The nanobody covered a patch of a Spirulina DNA-binding protein where exposed hydrophobic side chains lie among glutamates, spread over several strands and the loops beside them. Nothing was measured in the lab: every structure was modelled, and every effect was judged by computation.

Target: MWGLTGCGAIADRFTTGGQISHIEAQQAGQSIRLEGQVTQQAAFLEGGAYEVEDSSGRIWVLTTGELPAVGDRLTIQGEIVYEDIGIEGMGEVYIRELERQSR

Starting nanobody, numbered sequentially along the chain: QVQLVESGGGLVQAGGSLRLSCAASGFTISGFVMAWYRQAPGKEREWVAAINGDGSFTKYADSVKGRFTISRDNAKNTVYLQMNSLKPEDTAVYYCYVTIGEEYWGQGTQVTVSA

Here is the predicted structure of the unmutated complex.
């Protein structure tokens, strides 16, 4: 237990709902599993981004695959990423999608 | 598709003011850091100002602090740069910027400040 308290333990203890507001830049590189509803999307040349909302907040998820439809409820496994614009304090946290399941 | 379109540039005398607008389409700007950069002839592009996703935090390059104000109007999907007390060294093409996993730039708007 103690020797496994790193990122793996956090991922194993993932809980659904109310999780988005707790995601912070310091967690970049950690895996996460979250659930929510797609509220909007933006298509890129390949893949795109979609916003997911749960009871606590909203977060963008980047995918290389097909975008889900607005209104879809999803379970998402991804990696927490912090991307700044090269200016300290001016960045946003997003999720890099690894897998998703429709609900 | 994500698109940023700047407007409001022009010729102004030193000491004057201009307000630049950046209209976004293809996404809602809410939740993203938006920024202004500028590039003077023969120089590298430099950061000017940034505003966080909900508008609660702004930051400025030292050269413009106290003279320029970045703001956002999420209902109009638009970011602004109010430029006051303009100086000839502010002459540049001004670019709107966002990153959503990839960088997106507007086409730029020319600002020219005459002595």
């Amino acid at each position: 237990m103690w020797g496994l308290t790193g990122c793996g333990a956090i991922a194993d203890r993932f809980t659904t709902g109310g999780q988005i507001s707790h995601i912070e830049a310091q967690q970049a590189g950690q895996s996460i599993r979250l659930e929510g509803q797609v509220t909007q999307q933006a298509a890129f040349l390949e893949g795109g981004a979609y916003e997911v909302e749960d009871s606590s907040g909203r977060i963008w998820v980047l995918t290389t695959g097909e975008l889900p439809a607005v209104g879809d409820r999803l379970t998402i496994q991804g990696e927490i990423v912090y991307e700044d614009i090269g200016i300290e304090g001016m960045g946003e946290v997003y999720i890099r999608e690894l897998e998703r399941q429709s609900r | 598709q994500v698109q940023l379109v700047e407007s409001g540039g022009g010729l102004v005398q030193a000491g004057g003011s201009l307000r630049l607008s950046c209209a976004a389409s293809g996404f809602t700007i809410s939740g993203f850091v938006m920024a202004w950069y500028r590039q003077a002839p023969g120089k590298e592009r430099e950061w000017v100002a940034a505003i966080n996703g909900d508008g609660s935090f702004t930051k400025y390059a030292d050269s413009v602090k106290g003279r320029f104000t970045i703001s956002r109007d999420n209902a109009k999907n638009t970011v602004y740069l109010q430029m006051n007390s303009l100086k000839p060294e502010d002459t540049a093409v001004y670019y709107c910027y966002v990153t959503i996993g990839e960088e997106y730039w507007g086409q730029g708007t020319q600002v020219t400040v005459s002595a």

In the starting model, CDR1 met target Gln40 and Trp60, while CDR3 reached Phe44, Glu83 and Ile85. CDR2 and nearby framework residues lay along the target's loop from Ile85 to Met90 and the strand that follows with Glu92. Each variant was built on the best design so far, the baseline.

The first variant changed Phe32 to Trp in CDR1, where the phenyl ring had rested on target Trp60. The predicted interface was better than that of the starting design, and this became the baseline. Trp32 kept the Trp60 contact, and binder Phe57 picked up target Gly89. The broader indole probably covered more of the hydrophobic surface around Trp60.

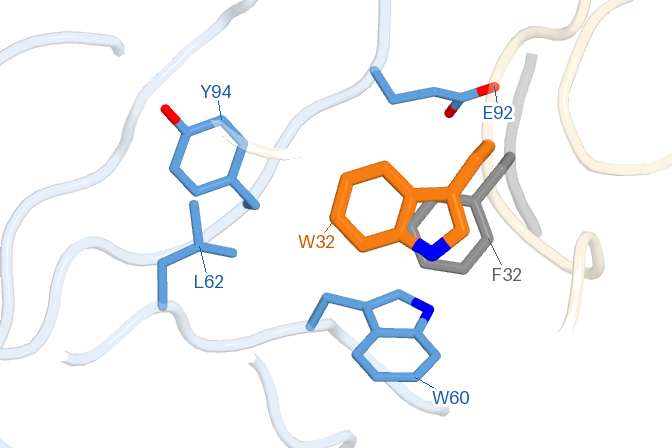
Phe32 to Trp beside target Trp60, Leu62, Glu92 and Tyr94, with the old side chain gray, the new one orange and target residues blue. These views use one predicted model apiece and draw its polar contacts as dashes; only those that persist from model to model count as bonds in the text.

Phe27 to Ile and Val33 to Thr came together in CDR1. Phe27 had only grazed target Ala42, whereas Val33 sat against Ile85, Met90, Gly91 and Glu92. The resulting nanobody was predicted to bind about as tightly as the baseline, which stayed. Ile27 packed against Ala42 and Trp60, and Thr33 gave up Gly91 but hydrogen-bonded to Glu92. Burying a hydroxyl costs it its water, which may have offset the new bonds.

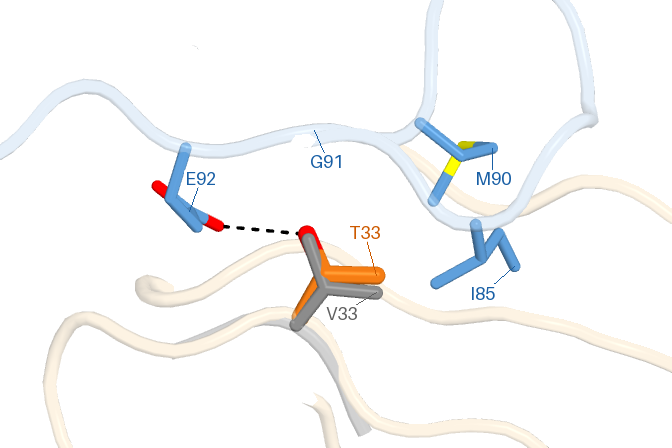
Val33 to Thr among target Ile85, Met90, Gly91 and Glu92.

Changing Gly26 to Asn tested a CDR1 position that just brushed target Ala42. This likely made binding neither tighter nor looser in the model, and was set aside. Asn26 remained at the fringe, near Ala42 and Ala43. Elsewhere, binder Ser30 gained a backbone hydrogen bond to Trp60, and binder Lys59 traded Ile87 packing for a salt bridge with Glu88, to no net benefit.

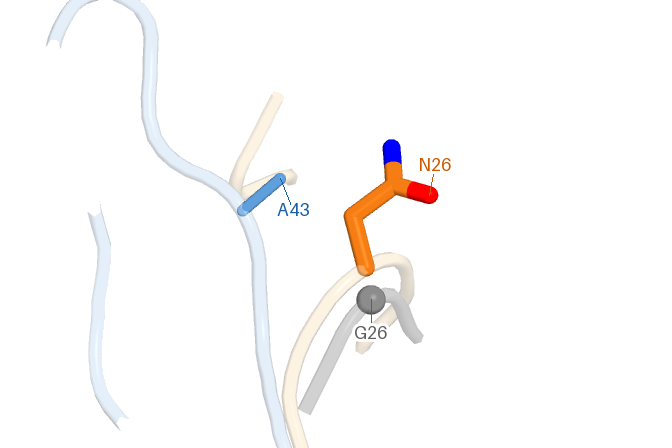
Gly26 to Asn near target Ala43.

In CDR3, Ile100 to Met was paired with Gly101 to Lys. Ile100 had leaned on target Phe44, and the Gly101 backbone had hydrogen-bonded to Glu83. For this variant, predicted affinity fell, and the baseline stood. Both new side chains reached Phe44, but the backbone bond disappeared, as did binder Thr99's hydrogen bond and packing with Glu83. Losing that hold may have mattered, though neither change can be blamed alone.

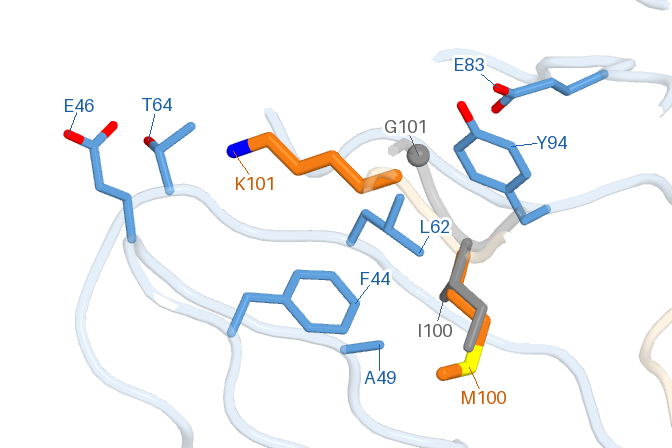
Ile100 to Met and Gly101 to Lys, with target Phe44, Leu62, Glu83 and Tyr94 among the residues drawn.

Phe57 to Trp enlarged a CDR2 ring that lay over target Gly89 and Met90. The modelled interface came out worse than the baseline's, so the change was dropped. Trp57 kept only Met90, and the neighbouring contacts shifted: binder Trp47 and Lys59 gained Met90, Ala50 lost it, and Lys59 let go of Ile87 and the Glu88 backbone. The extra bulk seemed to disturb the seating of the target loop.

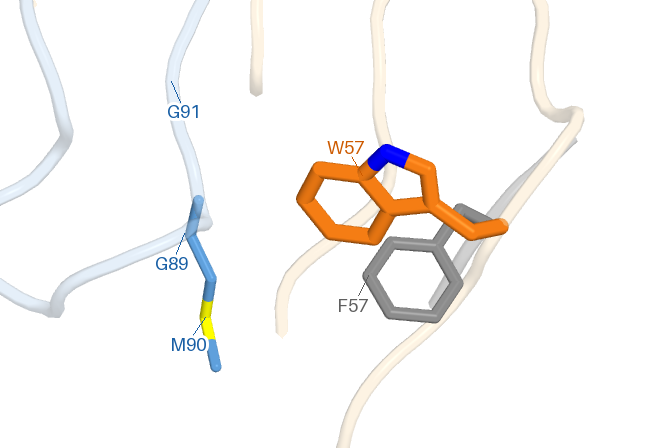
Phe57 to Trp beside target Gly89, Met90 and Gly91.

Another variant combined Asn52 to Arg in CDR2 with Gly101 to Asp in CDR3. Asn52 had made only glancing contact with target Met90 and Glu92, while Gly101 had its backbone bond to Glu83. The result was a tighter predicted binder, and both changes were kept. Arg52 lay along Met90, hydrogen-bonded to the Gly91 backbone and formed a salt bridge with Glu92. Asp101 preserved the Glu83 bond and added packing on Leu62, while binder Phe57 slipped off Gly89. Arginine's long stem and charged tip plausibly suited a methionine beside a glutamate, but the credit could not be divided.

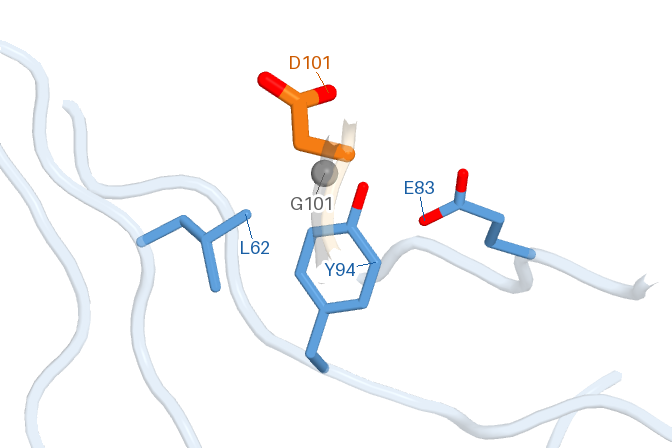
Gly101 to Asp near target Leu62, Glu83 and Tyr94.

Thr58 to Val in CDR2 went in with Tyr104 to Arg in CDR3. In the baseline, these residues scarcely reached target Met90 and Phe44, respectively. The pair left predicted binding about where it was and was not retained. Both replacements stayed just as peripheral, which probably explains the indifference.

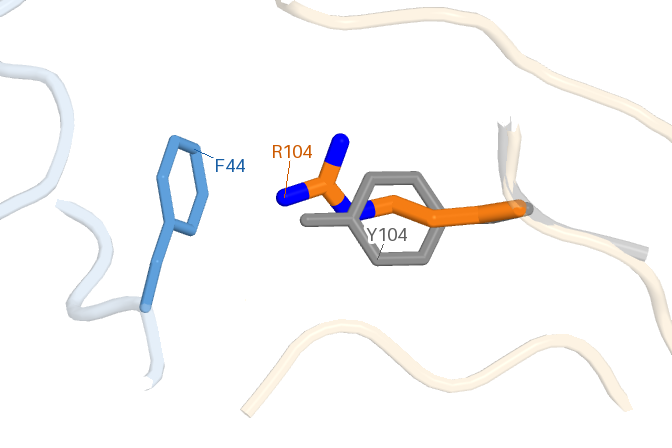
Tyr104 to Arg near target Phe44.

Gly53 to Ser added a small side chain in CDR2, where the backbone already hydrogen-bonded to target Glu92. Predicted affinity rose, making this the baseline. Ser53 kept the backbone bond, added another hydrogen bond and packed against Glu92, although binder Lys59 lost Ile87. The hydroxyl was apparently well placed to give the carboxylate an additional partner.

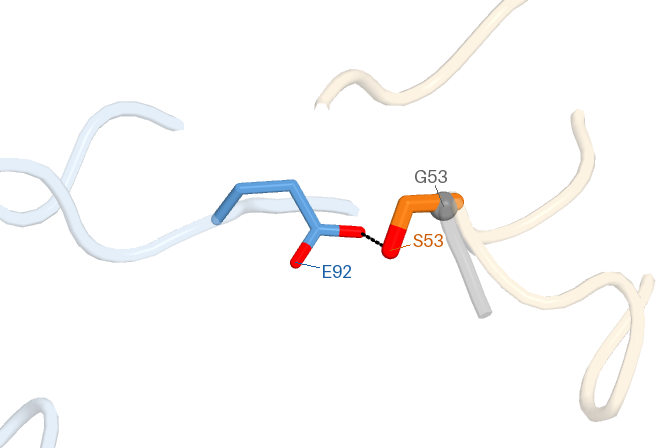
Gly53 to Ser beside target Glu92.

Arg52 to Asp reversed the charge of the residue engaging target Met90, Gly91 and Glu92. The predicted interface was far worse than the baseline's, and arginine stayed. Asp52 hardly reached Met90 or Glu92. Binder Trp32, Ser53 and Thr99 also lost packing on Tyr94, Glu92 and Glu83, respectively, while Asp101 gained Phe44. A short acid could not replace the salt bridge and probably repelled Glu92. This supported arginine's value without proving that it alone produced the earlier gain.

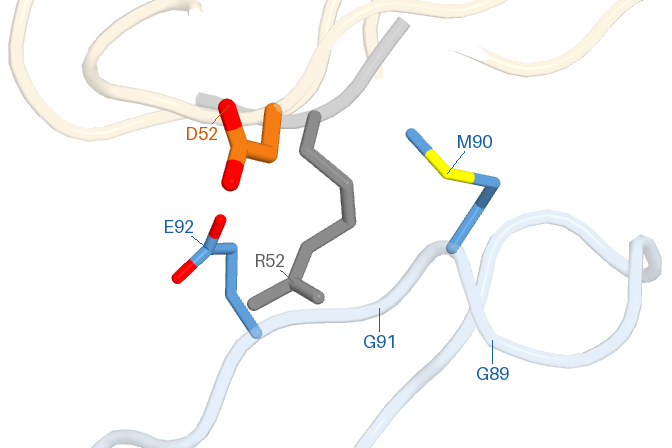
Arg52 to Asp beside target Gly89, Met90, Gly91 and Glu92.

Phe57 to Lys in CDR2 was tested with Glu102 to Arg in CDR3. Phe57 had rested on target Met90, and Glu102 had been at the edge of contact with Glu83. This nanobody was expected to bind more tightly than the baseline and replaced it. Lys57 still packed on Met90, while Arg102 only skimmed Leu45. Binder Thr28 gained packing on Gln40 and Asp101 on Phe44, but Thr99 and Asp101 lost their hold on Glu83, showing that it was dispensable here. The contacts did not clearly explain the gain; added positive charge may have suited the acidic surface.

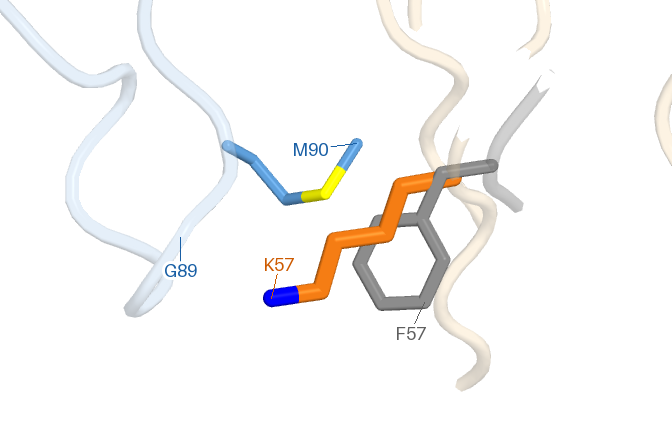
Phe57 to Lys beside target Gly89 and Met90.

Back in CDR1, Ser30 to Thr accompanied Val33 to Leu. Ser30 had lightly touched target Gln40 and Trp60, and Val33 was still nestled against Ile85, Met90, Gly91 and Glu92. Together the changes likely loosened binding in the model, and both were discarded. Thr30 found no lasting contact. Leu33 kept valine's partners and added a backbone bond to Glu92, but binder Arg52 lost its salt bridge and Ser53 its packing there. Leucine may have crowded those neighbours, whereas the earlier, valine-sized threonine had been tolerated.

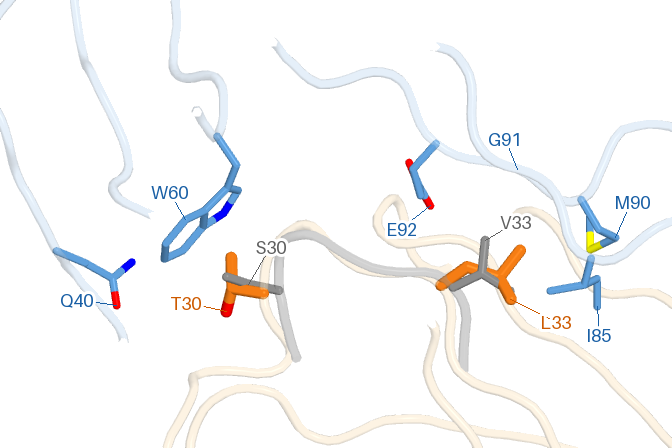
Val33 to Leu and Ser30 to Thr, with target Gln40, Trp60, Ile85, Met90, Gly91 and Glu92.

Lys59 to Ser shortened a CDR2 residue that packed on target Met90 and hydrogen-bonded to the Glu88 backbone. Predicted affinity stayed roughly level, so lysine remained. Ser59 touched Met90 but lacked the hydrogen bond, suggesting that this bond contributed little.

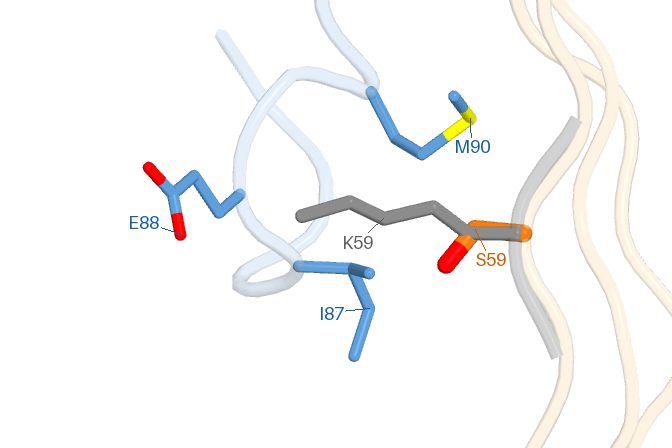
Lys59 to Ser near target Ile87, Glu88 and Met90.

Ala50 to Leu replaced a CDR2 methyl group lying against target Met90. The computed interface was much worse than the baseline's, and alanine was retained. Leu50 actually touched more, reaching Ile85, Ile87 and Met90. However, binder Val33 lost Met90, and Lys59 exchanged its Glu88 backbone bond for Ile87 packing. Leucine probably took up room that the target loop needed.

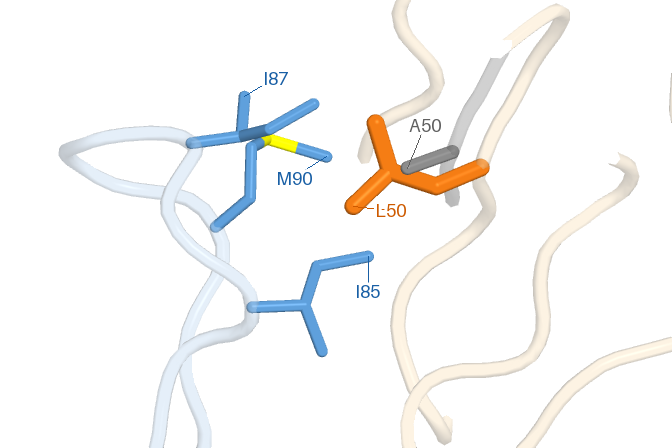
Ala50 to Leu among target Ile85, Ile87 and Met90.

Lys57 to Leu and Asp101 to Leu removed two charges, from residues packed against target Met90 and Phe44, respectively. The result was predicted to be a far looser binder, leaving the baseline in place. Leu57 covered Gly89 and Met90, and Leu101 switched to Leu62. Binder Thr99 regained Glu83, while Trp32 lost Tyr94. These modest shifts did not account for so large a drop, and either change might have caused it.

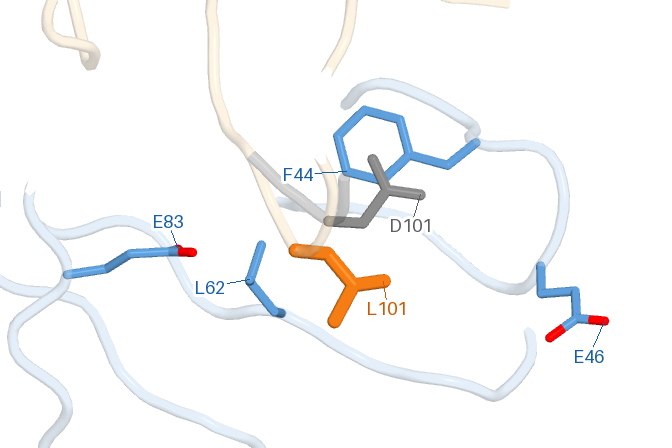
Asp101 to Leu near target Phe44, Glu46, Leu62 and Glu83.

Tyr97 to Phe removed the hydroxyl from a CDR3 ring resting on target Ile85. This made the nanobody neither tighter nor looser by prediction, and tyrosine stayed. Phe97 made the same contact, so the ring appeared to be the useful part.

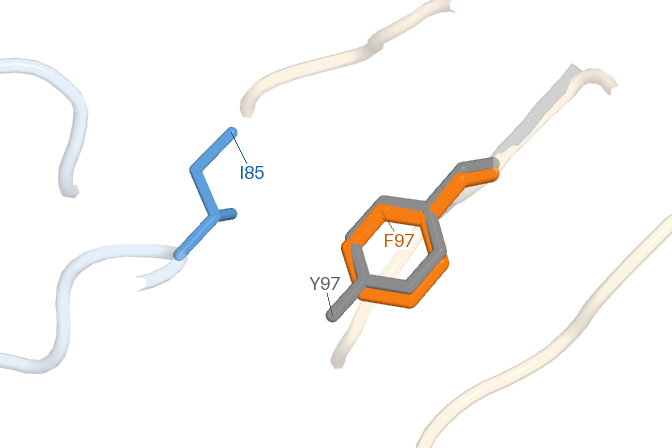
Tyr97 to Phe beside target Ile85.

Gly31 to Asp in CDR1 was combined with Ala50 to Phe in CDR2. Gly31 had been on the margins of target Trp60 and Glu92, and Ala50 lay against Met90. Predicted affinity fell steeply, and the pair was rejected. The model could not place this nanobody reliably, so there were no new contacts to interpret. Crowding at position 50 would agree with the leucine result, though an acid near Glu92 could also have hurt.

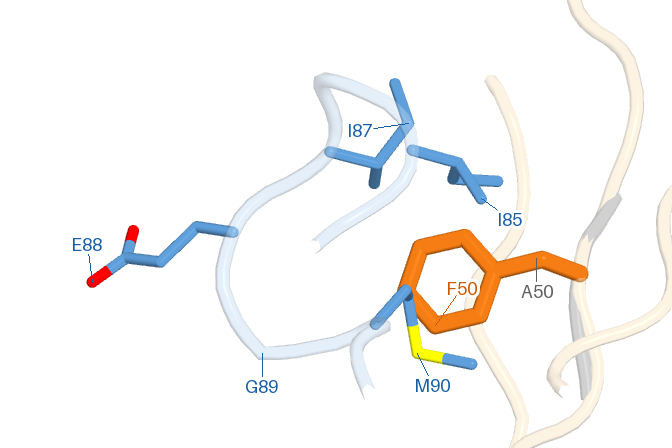
Ala50 to Phe, laid onto the earlier design's pose, with target Ile85, Ile87, Glu88, Gly89 and Met90.

The best design overall carried Phe32 to Trp, Asn52 to Arg, Gly53 to Ser, Phe57 to Lys, Gly101 to Asp and Glu102 to Arg. Its interface was confidently modelled and predicted to be far better than the starting one.

Final nanobody: QVQLVESGGGLVQAGGSLRLSCAASGFTISGWVMAWYRQAPGKEREWVAAIRSDGSKTKYADSVKGRFTISRDNAKNTVYLQMNSLKPEDTAVYYCYVTIDREYWGQGTQVTVSA

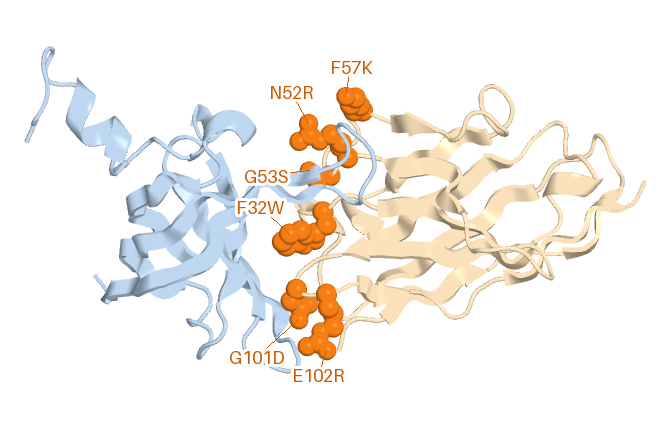
The final complex, with the target pale blue, the binder pale orange and the side chains that differ from the start as orange spheres.

Against this target, the predictions favored a broad aromatic at binder position 32, where tryptophan finally covered target Trp60, Leu62 and Tyr94. Around target Glu92 they favored hydrogen-bond donors: a long, positive Arg52 and a small Ser53. The target loop from Ile85 to Met90 was best met by compact residues at binder positions 33 and 50, flanked by Trp47 against Ile87 and an aromatic ring at 97 against Ile85. Binder Ile100 and Asp101 covered target Phe44, although Asp101, Lys57 and Arg102 were only ever favored as parts of pairs.

The predictions argued against an acid at binder position 52, added bulk at 50 and probably 33, tryptophan at 57, and leucines at 57 and 101 together. The changes tried at 26, 58, 59 and 104 made little difference. Extra contacts were no guarantee of improvement, especially when they came at the expense of a neighbour's fit around target Met90 and Glu92.